Designing a nanobody against an RlpA-like double-psi beta-barrel protein

A surface that mixes charged groups, small side chains and exposed backbone poses a difficult chemical problem. A binder must cover it closely without stripping water from polar atoms that then find no partner. The site considered here, made of strands and loops, belonged to an RlpA-like double-psi beta-barrel domain-containing protein from Hymenoscyphus, and the binder was a nanobody of 112 residues. Every structure and outcome below was computed, and none was measured.

The target sequence was: MQFPECILATLALSLPLASAFSGKATFYEPNGLGSCGQQLTADSGTVALSRSHDGNCGRTVRVNLNGRSVTAKVADACSGCVSDGIDLTKSKFLELGGNTGTASLSVSWDFV

The starting nanobody was: EVQLVESGGGLVQAGGSLRLSCVASGITLSGRILAWYRQPPGNERDWVATIRPRGTYYADSVKGRFTVSRDNAKNTLYLQMNSLEPEDTATYYCWDNREDIWGQGTLVTVSS

Computed backbone of the complex, before any changes:
């Protein structure tokens, strides 16, 4: 005697955690000591965050645009950035799809 | 109404100098990330120089010849261009990071 298994179809409401930030990404070419104490260059693979994100030295962000994704380590402060704007070292900005004629990219990003 | 208005372009002989101005209205330039871009005739726009609260940055092609500065009292961004070459011929645009706005441009023509 077999019981048919009554599989209750649970409606899985997968609500994404809204932890991603949205902002403008610009590039810069650091040459010297960053605000996190590391010597930086345009090829350091790092990011500068606005003052609203102070205290995140050493953390890694993932930056997304149009199916591309790059990671960058927080190593500097961007005193001219506002809200969730970020400033990438030039190498990371190019990797994400920018060029030297691109003033900014509209990105999403989060800490990983 | 937020506007950026460039001026100071014109015809100059190679080796000459010009100073471009970008006057802002509806925003205050102090503390912002501001940049100059140029678009040579028939070519893509390219980055020239950026001023940030903590420093200035230049494309390799203009380093040592161009100087970006700002006068907060006059709400004006400047580009001092020295030792001009024919390849500097372009329409020059100022750009504000925060509002993501451009000026209308000012034409610089450098004759040989």
């Amino acid at each position: 005697m077999q019981f048919p298994e009554c599989i209750l179809a649970t409606l899985a409401l997968s609500l994404p955690l809204a932890s991603a930030f949205s902002g403008k990404a610009t590039f810069y070419e650091p040459n010297g000591l960053g605000s996190c104490g590391q010597q930086l260059t345009a090829d350091s693979g790092t990011v500068a965050l606005s003052r609203s994100h102070d205290g995140n030295c050493g953390r890694t962000v993932r930056v997304n645009l149009n199916g591309r994704s790059v990671t960058a380590k927080v190593a500097d402060a961007c005193s001219g950035c506002v809200s969730d704007g970020i400033d990438l070292t030039k190498s990371k900005f190019l990797e994400l799809g920018g060029n030297t004629g691109t003033a900014s990219l509209s990105v999403s990003w989060d800490f990983v | 109404e937020v506007q950026l208005v460039e001026s100071g372009g014109g015809l100059v002989q190679a080796g000459g100098s010009l100073r471009l101005s970008c006057v802002a209205s509806g925003i205050t330039l102090s503390g912002r990330i501001l940049a100059w871009y140029r678009q040579p005739p028939g070519n893509e726009r390219d980055w020239v120089a950026t001023i940030r609260p903590r420093g200035t940055y230049y494309a390799d092609s203009v380093k040592g010849r161009f100087t970006v500065s700002r006068d907060n009292a006059k709400n004006t961004l400047y580009l001092q261009m020295n030792s001009l070459e024919p390849e500097d011929t372009a329409t020059y645009y100022c750009w504000d990071n925060r509002e993501d706005i451009w000026g209308q441009g000012t034409l610089v023509t450098v004759s040989s």

Residues were numbered sequentially along each chain, without an antibody numbering scheme. In the starting model, the binder's framework residues Tyr37, Asp46, Trp47 and Trp102 met the target around Thr100, Gly101 and Ala103. Among the three complementarity-determining regions (CDRs), CDR1 lay against target Gly80, CDR2 formed salt bridges from Arg52 to target Asp87 and from Arg54 to target Asp76, and CDR3 reached target Lys24, Val82 and Ala103. Each design was made from, and compared with, the best sequence so far, called the parent.

Introduced into CDR2 of the binder, the change of glycine 55 to arginine improved the predicted affinity. Glycine had made no lasting contact, whereas arginine formed a salt bridge with target Asp76. That pairing apparently outweighed the loss of the binder's Trp47 packing on target Thr100 and of the hydrogen bond from Arg52 to the backbone of target Phe27. The neighbouring Arg54, formerly the partner of Asp76, now lay near target Arg51. This design became the parent.

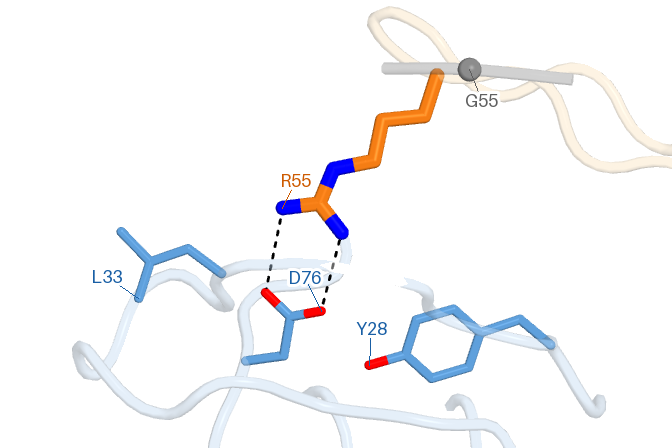
Glycine 55 to arginine, with the old side chain in gray, the new one in orange, and target Tyr28, Leu33 and Asp76 in blue. In every panel, a dashed line is a polar contact in that particular model; the description keeps to bonds found in a majority of the models.

For the tyrosine 57 to phenylalanine variant, predicted binding deteriorated sharply. In the parent this CDR2 ring packed against target Tyr28 and Glu29, but the variant could not be placed on the target with confidence. Phenylalanine lacks only the hydroxyl, which may have suited these partly polar surroundings. No hydrogen bond from that group had been identified, however, so the contacts did not account for so large a loss.

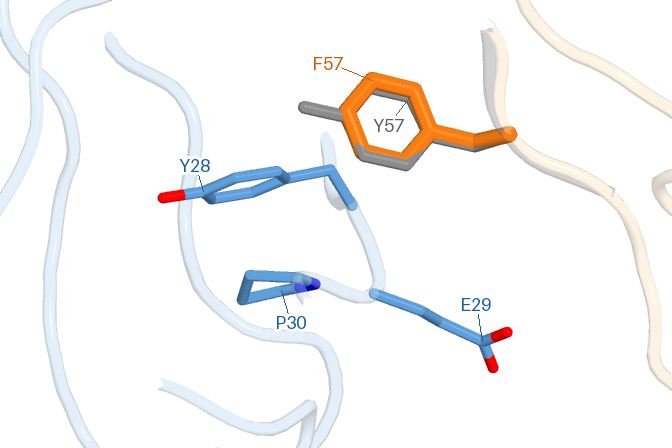
Tyrosine 57 to phenylalanine, laid onto the parent's pose beside target Tyr28, Glu29 and Pro30.

The sequence containing the change of arginine 55 to lysine was predicted to bind far more loosely. The parent's salt bridge with target Asp76 gave way to a model with no reliable binding position. Lysine retains the charge, but it is shorter and lacks the flat guanidinium group that can engage both oxygens of a carboxylate. Reach and geometry therefore seemed to matter as well as charge.

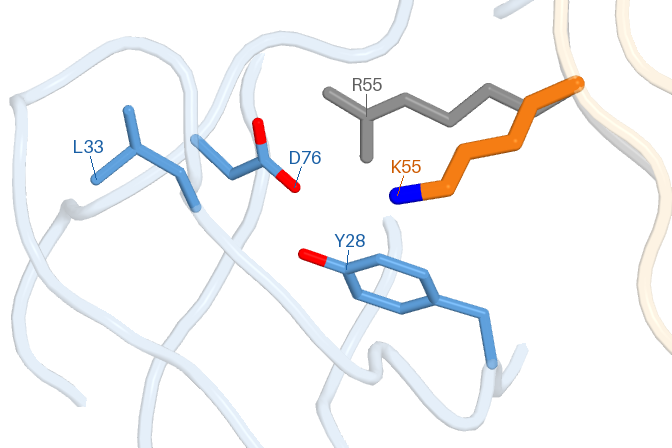
Arginine 55 to lysine, superimposed on the parent's pose near target Tyr28, Leu33 and Asp76.

When the binder took on the change of tryptophan 95 to asparagine, its modelled engagement with the target was severely impaired. This CDR3 indole had rested on target Ala103 and Ser104, and without it no dependable complex emerged. Small target side chains let a broad ring lie close to a strand or loop, and a short polar amide probably could not cover the same area.

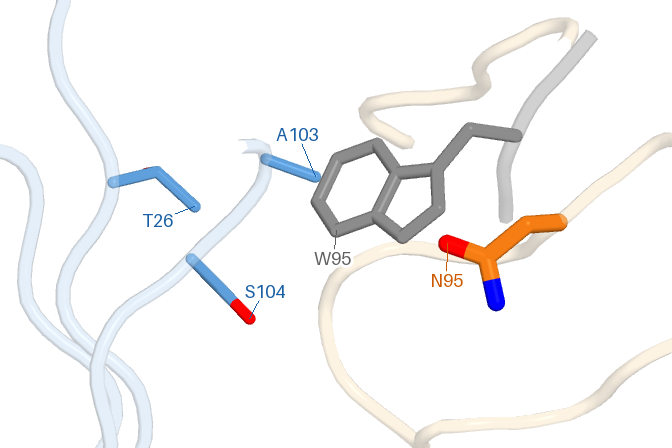
Tryptophan 95 to asparagine, shown with target Thr26, Ala103 and Ser104.

The binder was changed from tyrosine 57 to proline, and a plain impairment of predicted binding followed. Where tyrosine had packed on target Tyr28 and Glu29, proline only grazed Glu29. The binder's Arg52 regained its hydrogen bond to the Phe27 backbone, but Ile33 lost its packing on target Cys81, and Pro53 lost both Ser79 and Gly80. Proline restricts the backbone and may have shifted the loop. Why it did less harm than phenylalanine was unclear.

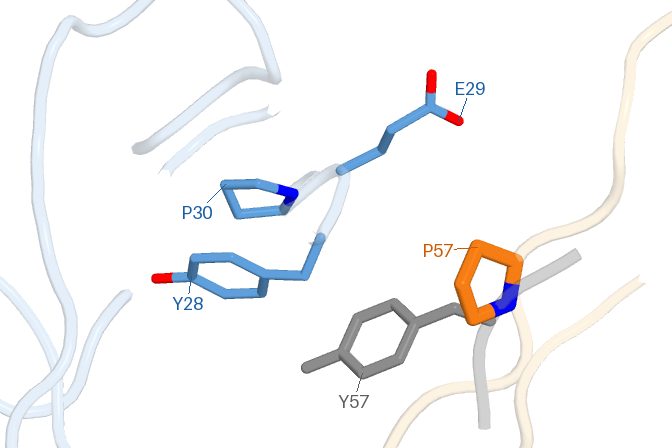
Tyrosine 57 to proline, with target Tyr28, Glu29 and Pro30 alongside.

Introduced into CDR1, the change of isoleucine 33 to threonine greatly compromised the computed affinity. Isoleucine had packed on target Gly80 and Cys81, whereas the threonine design had no well-defined position. Both residues branch at the beta carbon, but threonine is smaller and carries a hydroxyl. The likely cost was poorer nonpolar cover for this stretch of target loop.

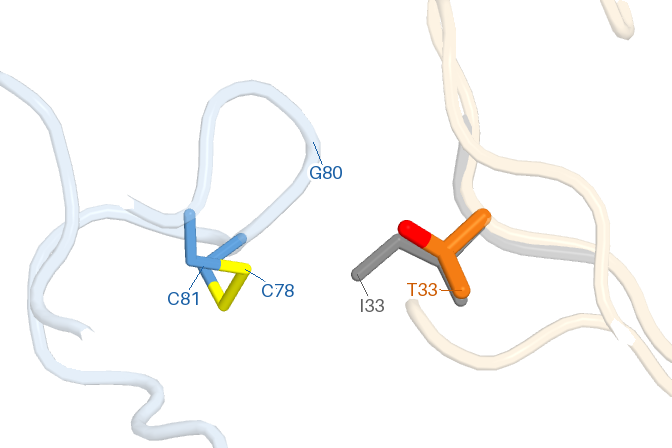
Isoleucine 33 to threonine, placed in the parent's pose next to target Cys78, Gly80 and Cys81.

For the arginine 54 to serine variant, binding was predicted to deteriorate greatly. The parent's arginine sat close to target Arg51, so removing one of the like charges might have offered relief. The serine design nevertheless yielded no trustworthy complex. The old contact did not explain this, and it appeared that removing the charge was not enough.

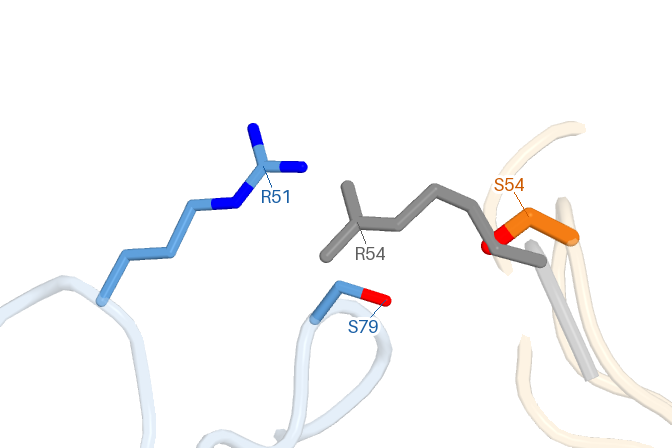
Arginine 54 to serine, overlaid on the parent's pose near target Arg51 and Ser79.

The sequence containing the change of arginine 98 to glutamate bound far more loosely in the prediction. In the parent this CDR3 arginine packed on target Val82, and the variant's placement was uncertain. The long aliphatic stem of arginine can serve as a packing surface. Shortening it while reversing the charge may have removed support that this parent needed.

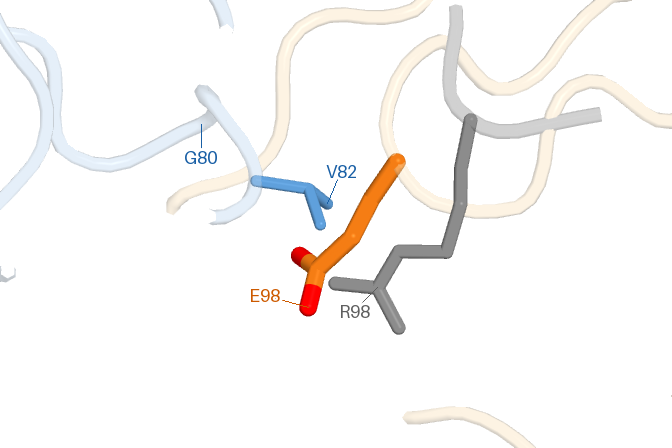
Arginine 98 to glutamate, shown with target Gly80 and Val82.

When the binder took on the change of arginine 54 to leucine, its expected engagement was heavily impaired. Like serine, leucine removed the positive charge beside target Arg51 and left no convincing arrangement of the two proteins. A nonpolar side chain offers little to Arg51 or the nearby Ser79, although that could not explain the similar result with serine. Neither neutral replacement sufficed.

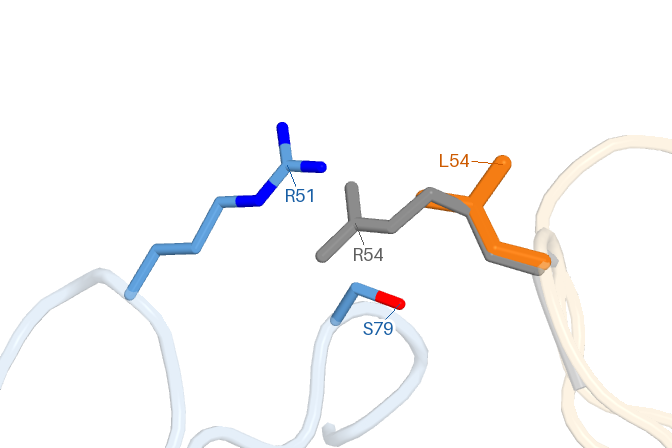
Arginine 54 to leucine, laid onto the parent's pose beside target Arg51 and Ser79.

The binder was changed from arginine 55 to serine, and what followed was a large impairment of predicted binding. Serine could not reproduce the salt bridge to target Asp76, and the model did not settle on a reliable complex. With glycine, serine and lysine all inferior, the position seemed to call specifically for a long side chain ending in a guanidinium group.

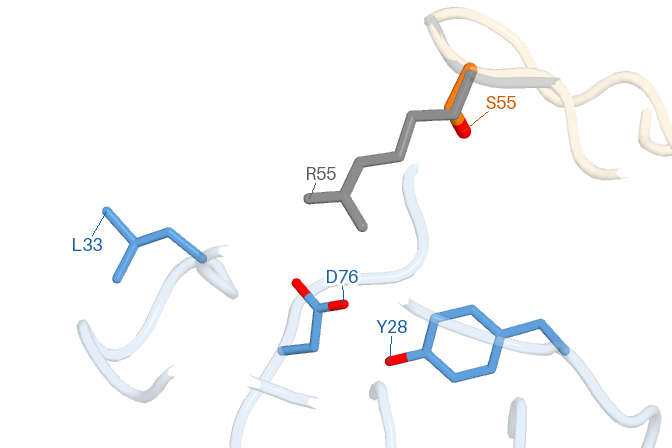
Arginine 55 to serine, set in the parent's pose with target Tyr28, Leu33 and Asp76.

Introduced into CDR2, the change of arginine 52 to tryptophan severely compromised the predicted affinity. In the parent, arginine formed a salt bridge with target Asp87, hydrogen bonded to the Ala77 backbone and packed on Cys78. The variant could not be positioned with any assurance. An indole offers packing surface but no charge, and its rigid bulk probably suited this polar site poorly.

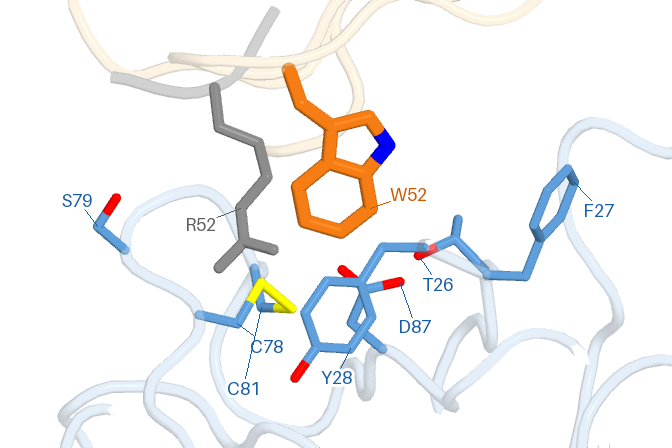
Arginine 52 to tryptophan, among target residues including Phe27, Tyr28, Cys78 and Asp87.

For the arginine 52 to leucine variant, computed binding deteriorated steeply. Again no secure complex was found. Leucine might have mimicked the arginine stem against target Cys78, but it could serve neither Asp87 nor the Ala77 backbone. Since a large and a smaller hydrophobic residue both fared badly, the loss of these polar interactions was a likelier cause than crowding alone.

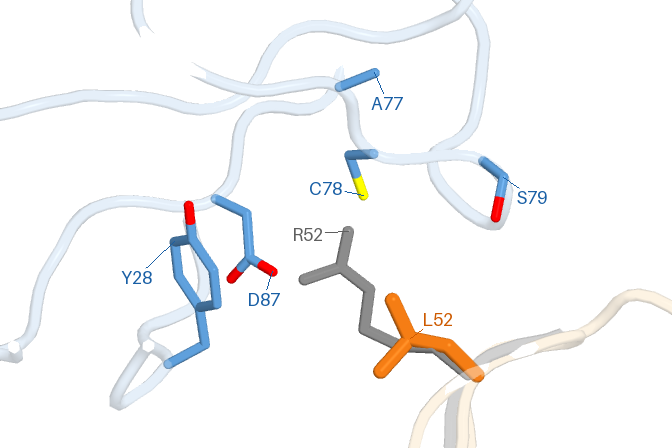
Arginine 52 to leucine, superimposed on the parent's pose near target Ala77, Cys78 and Asp87.

The sequence containing the change of arginine 54 to aspartate was predicted to bind far more tightly. Aspartate removed the like charge beside target Arg51 and formed a hydrogen bond with target Ser79. Serine and leucine had also removed that charge, so the gain probably depended on the carboxylate itself, a good hydrogen bond acceptor that also suits a positive neighbourhood. No direct salt bridge with Arg51 was seen. This design became the parent, carrying Asp54 and Arg55.

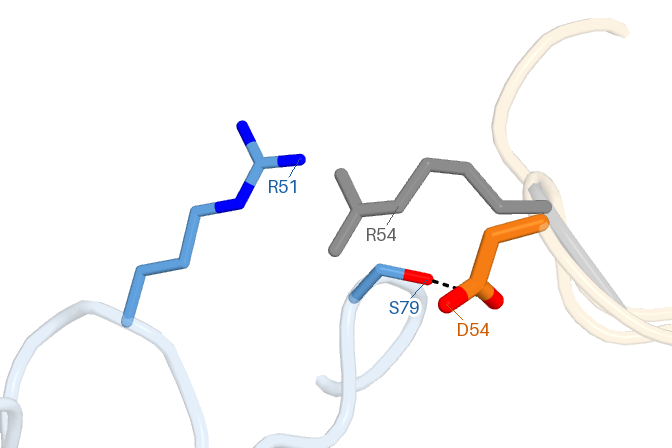
Arginine 54 to aspartate, shown with target Arg51 and Ser79.

When the binder took on the change of asparagine 97 to tyrosine, its predicted engagement was enhanced. The backbone hydrogen bond from this CDR3 position to target Lys24 was retained. Tyrosine also packed on target Lys24, Thr26, Cys81 and Val82 and hydrogen bonded to the Val82 backbone, while the binder's Arg98 ceased to pack on Val82. A ring tipped with a hydroxyl apparently suited a site offering both carbon surface and exposed backbone. This design became the parent in turn.

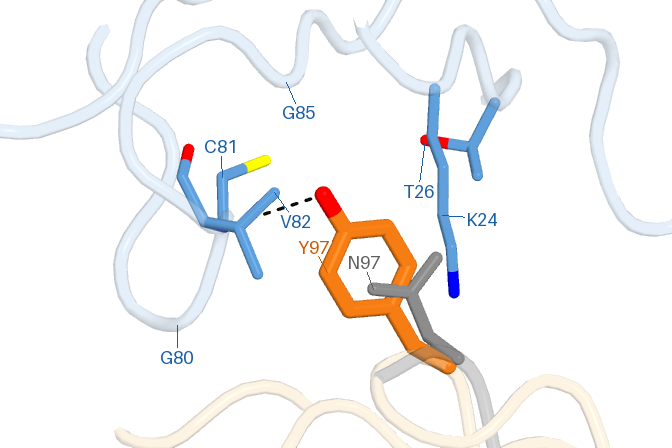
Asparagine 97 to tyrosine, among target residues including Lys24, Thr26, Cys81 and Val82.

The binder was changed from proline 53 to glycine, with a clear impairment of modelled binding. The proline ring in CDR2 had packed on target Ser79 and Gly80, whereas glycine kept no consistent contact. Glycine also frees the backbone, so the loss may have reflected both missing surface and a looser loop beside Arg52, Asp54 and Arg55.

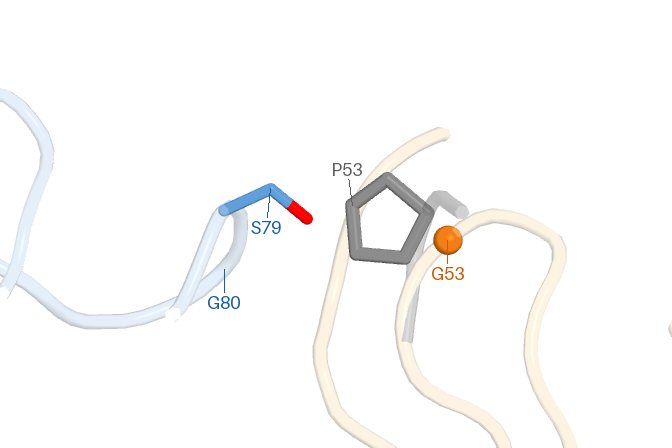
Proline 53 to glycine, next to target Ser79 and Gly80.

Introduced into the current parent, the change of arginine 98 to glutamate left the predicted affinity essentially conserved. The backbone hydrogen bond to target Lys24 remained, and glutamate packed on Val82. The same change had been very costly earlier, before Asp54 and Tyr97 were present. Tyr97 may have taken over the packing role of Arg98, or the interface as a whole may have become more tolerant. The parent was retained.

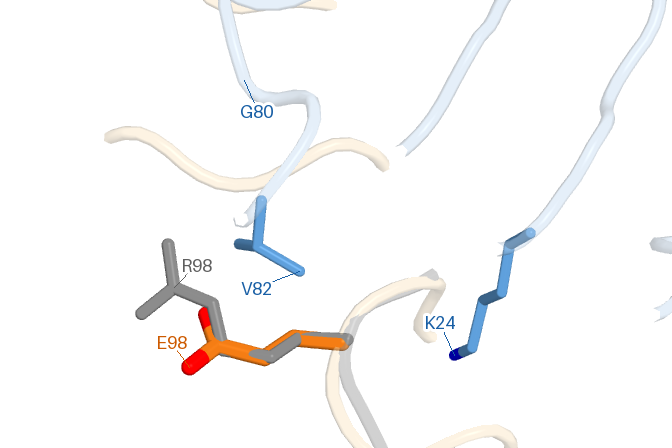
Arginine 98 to glutamate, shown with target Lys24, Gly80 and Val82.

For the glycine 31 to threonine variant, predicted binding persisted about unchanged. Either residue at this CDR1 position only brushed target Gly80. The added side chain apparently lay too far out at the rim to help or hinder, and glycine was kept.

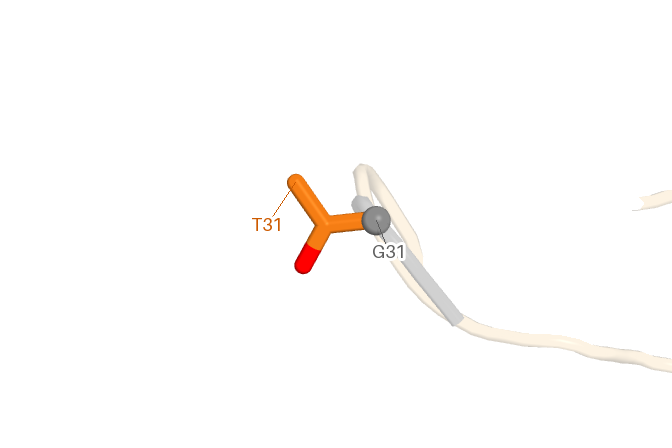
Glycine 31 to threonine, with no target residue near enough to be drawn.

The sequence containing the change of arginine 98 to histidine was expected to bind with much the same tightness. Both residues made the backbone hydrogen bond to target Lys24. A bond made through the main chain depends little on the side chain, which plausibly explained why arginine, glutamate and histidine were interchangeable in this parent. Arginine was kept.

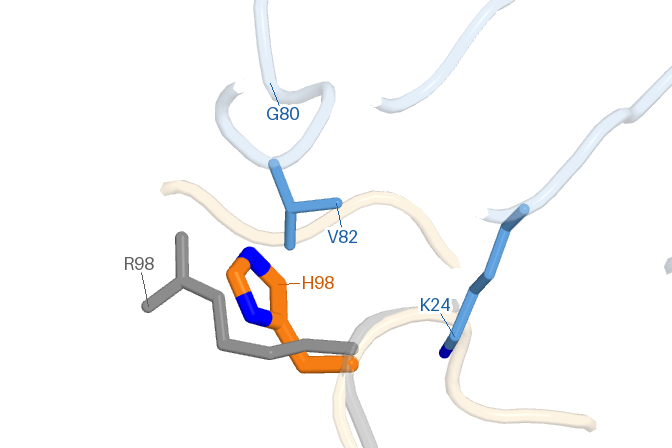
Arginine 98 to histidine, near target Lys24, Gly80 and Val82.

The best design overall combined arginine 54 to aspartate, glycine 55 to arginine and asparagine 97 to tyrosine, and its predicted binding was far better than that of the starting nanobody.

Its sequence was: EVQLVESGGGLVQAGGSLRLSCVASGITLSGRILAWYRQPPGNERDWVATIRPDRTYYADSVKGRFTVSRDNAKNTLYLQMNSLEPEDTATYYCWDYREDIWGQGTLVTVSS

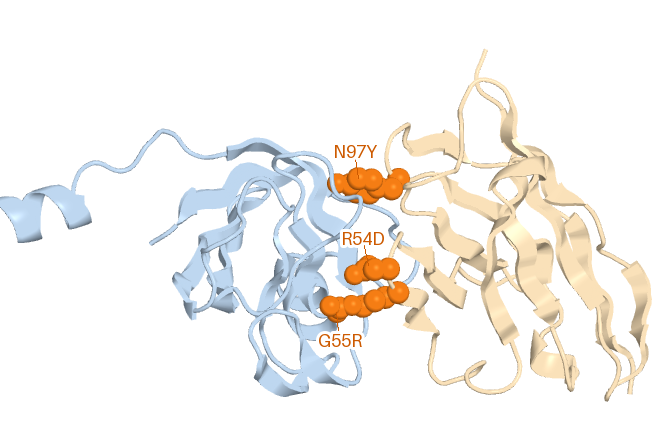
The final complex, with the target in pale blue, the binder in pale orange and the side chains that differ from the start as orange spheres.

The final interface was modelled with confidence. The binder's Tyr37, Arg45, Asp46, Trp47 and Trp102 provided framework contacts, chiefly along target Thr100 to Ala103, although none was tested by a change. Binder Asp60 lay near the like charge of target Glu29. The hydrogen bond from Asp54 to Ser79 was not among the steady contacts of this model, so that part of its explanation remained tentative.

The predictions favored a binder with arginines at positions 52 and 55, facing target Asp87 and Asp76, and aspartate at 54, near target Arg51 and Ser79. They favored compact nonpolar side chains, Ile33 and Pro53, against the target loop from Ser79 to Cys81. Aromatic residues carried much of the rest, with Tyr57 on target Tyr28 to Pro30, Trp95 on Ala103 and Ser104, and Tyr97 spanning Lys24, Thr26, Cys81 and Val82. Positions 31 and 98 tolerated the changes tried once Asp54 and Tyr97 were in place. The predictions argued against hydrophobic residues at 52, serine or leucine at 54, and smaller side chains at the packing positions, and even against such conservative replacements as lysine at 55 and phenylalanine at 57.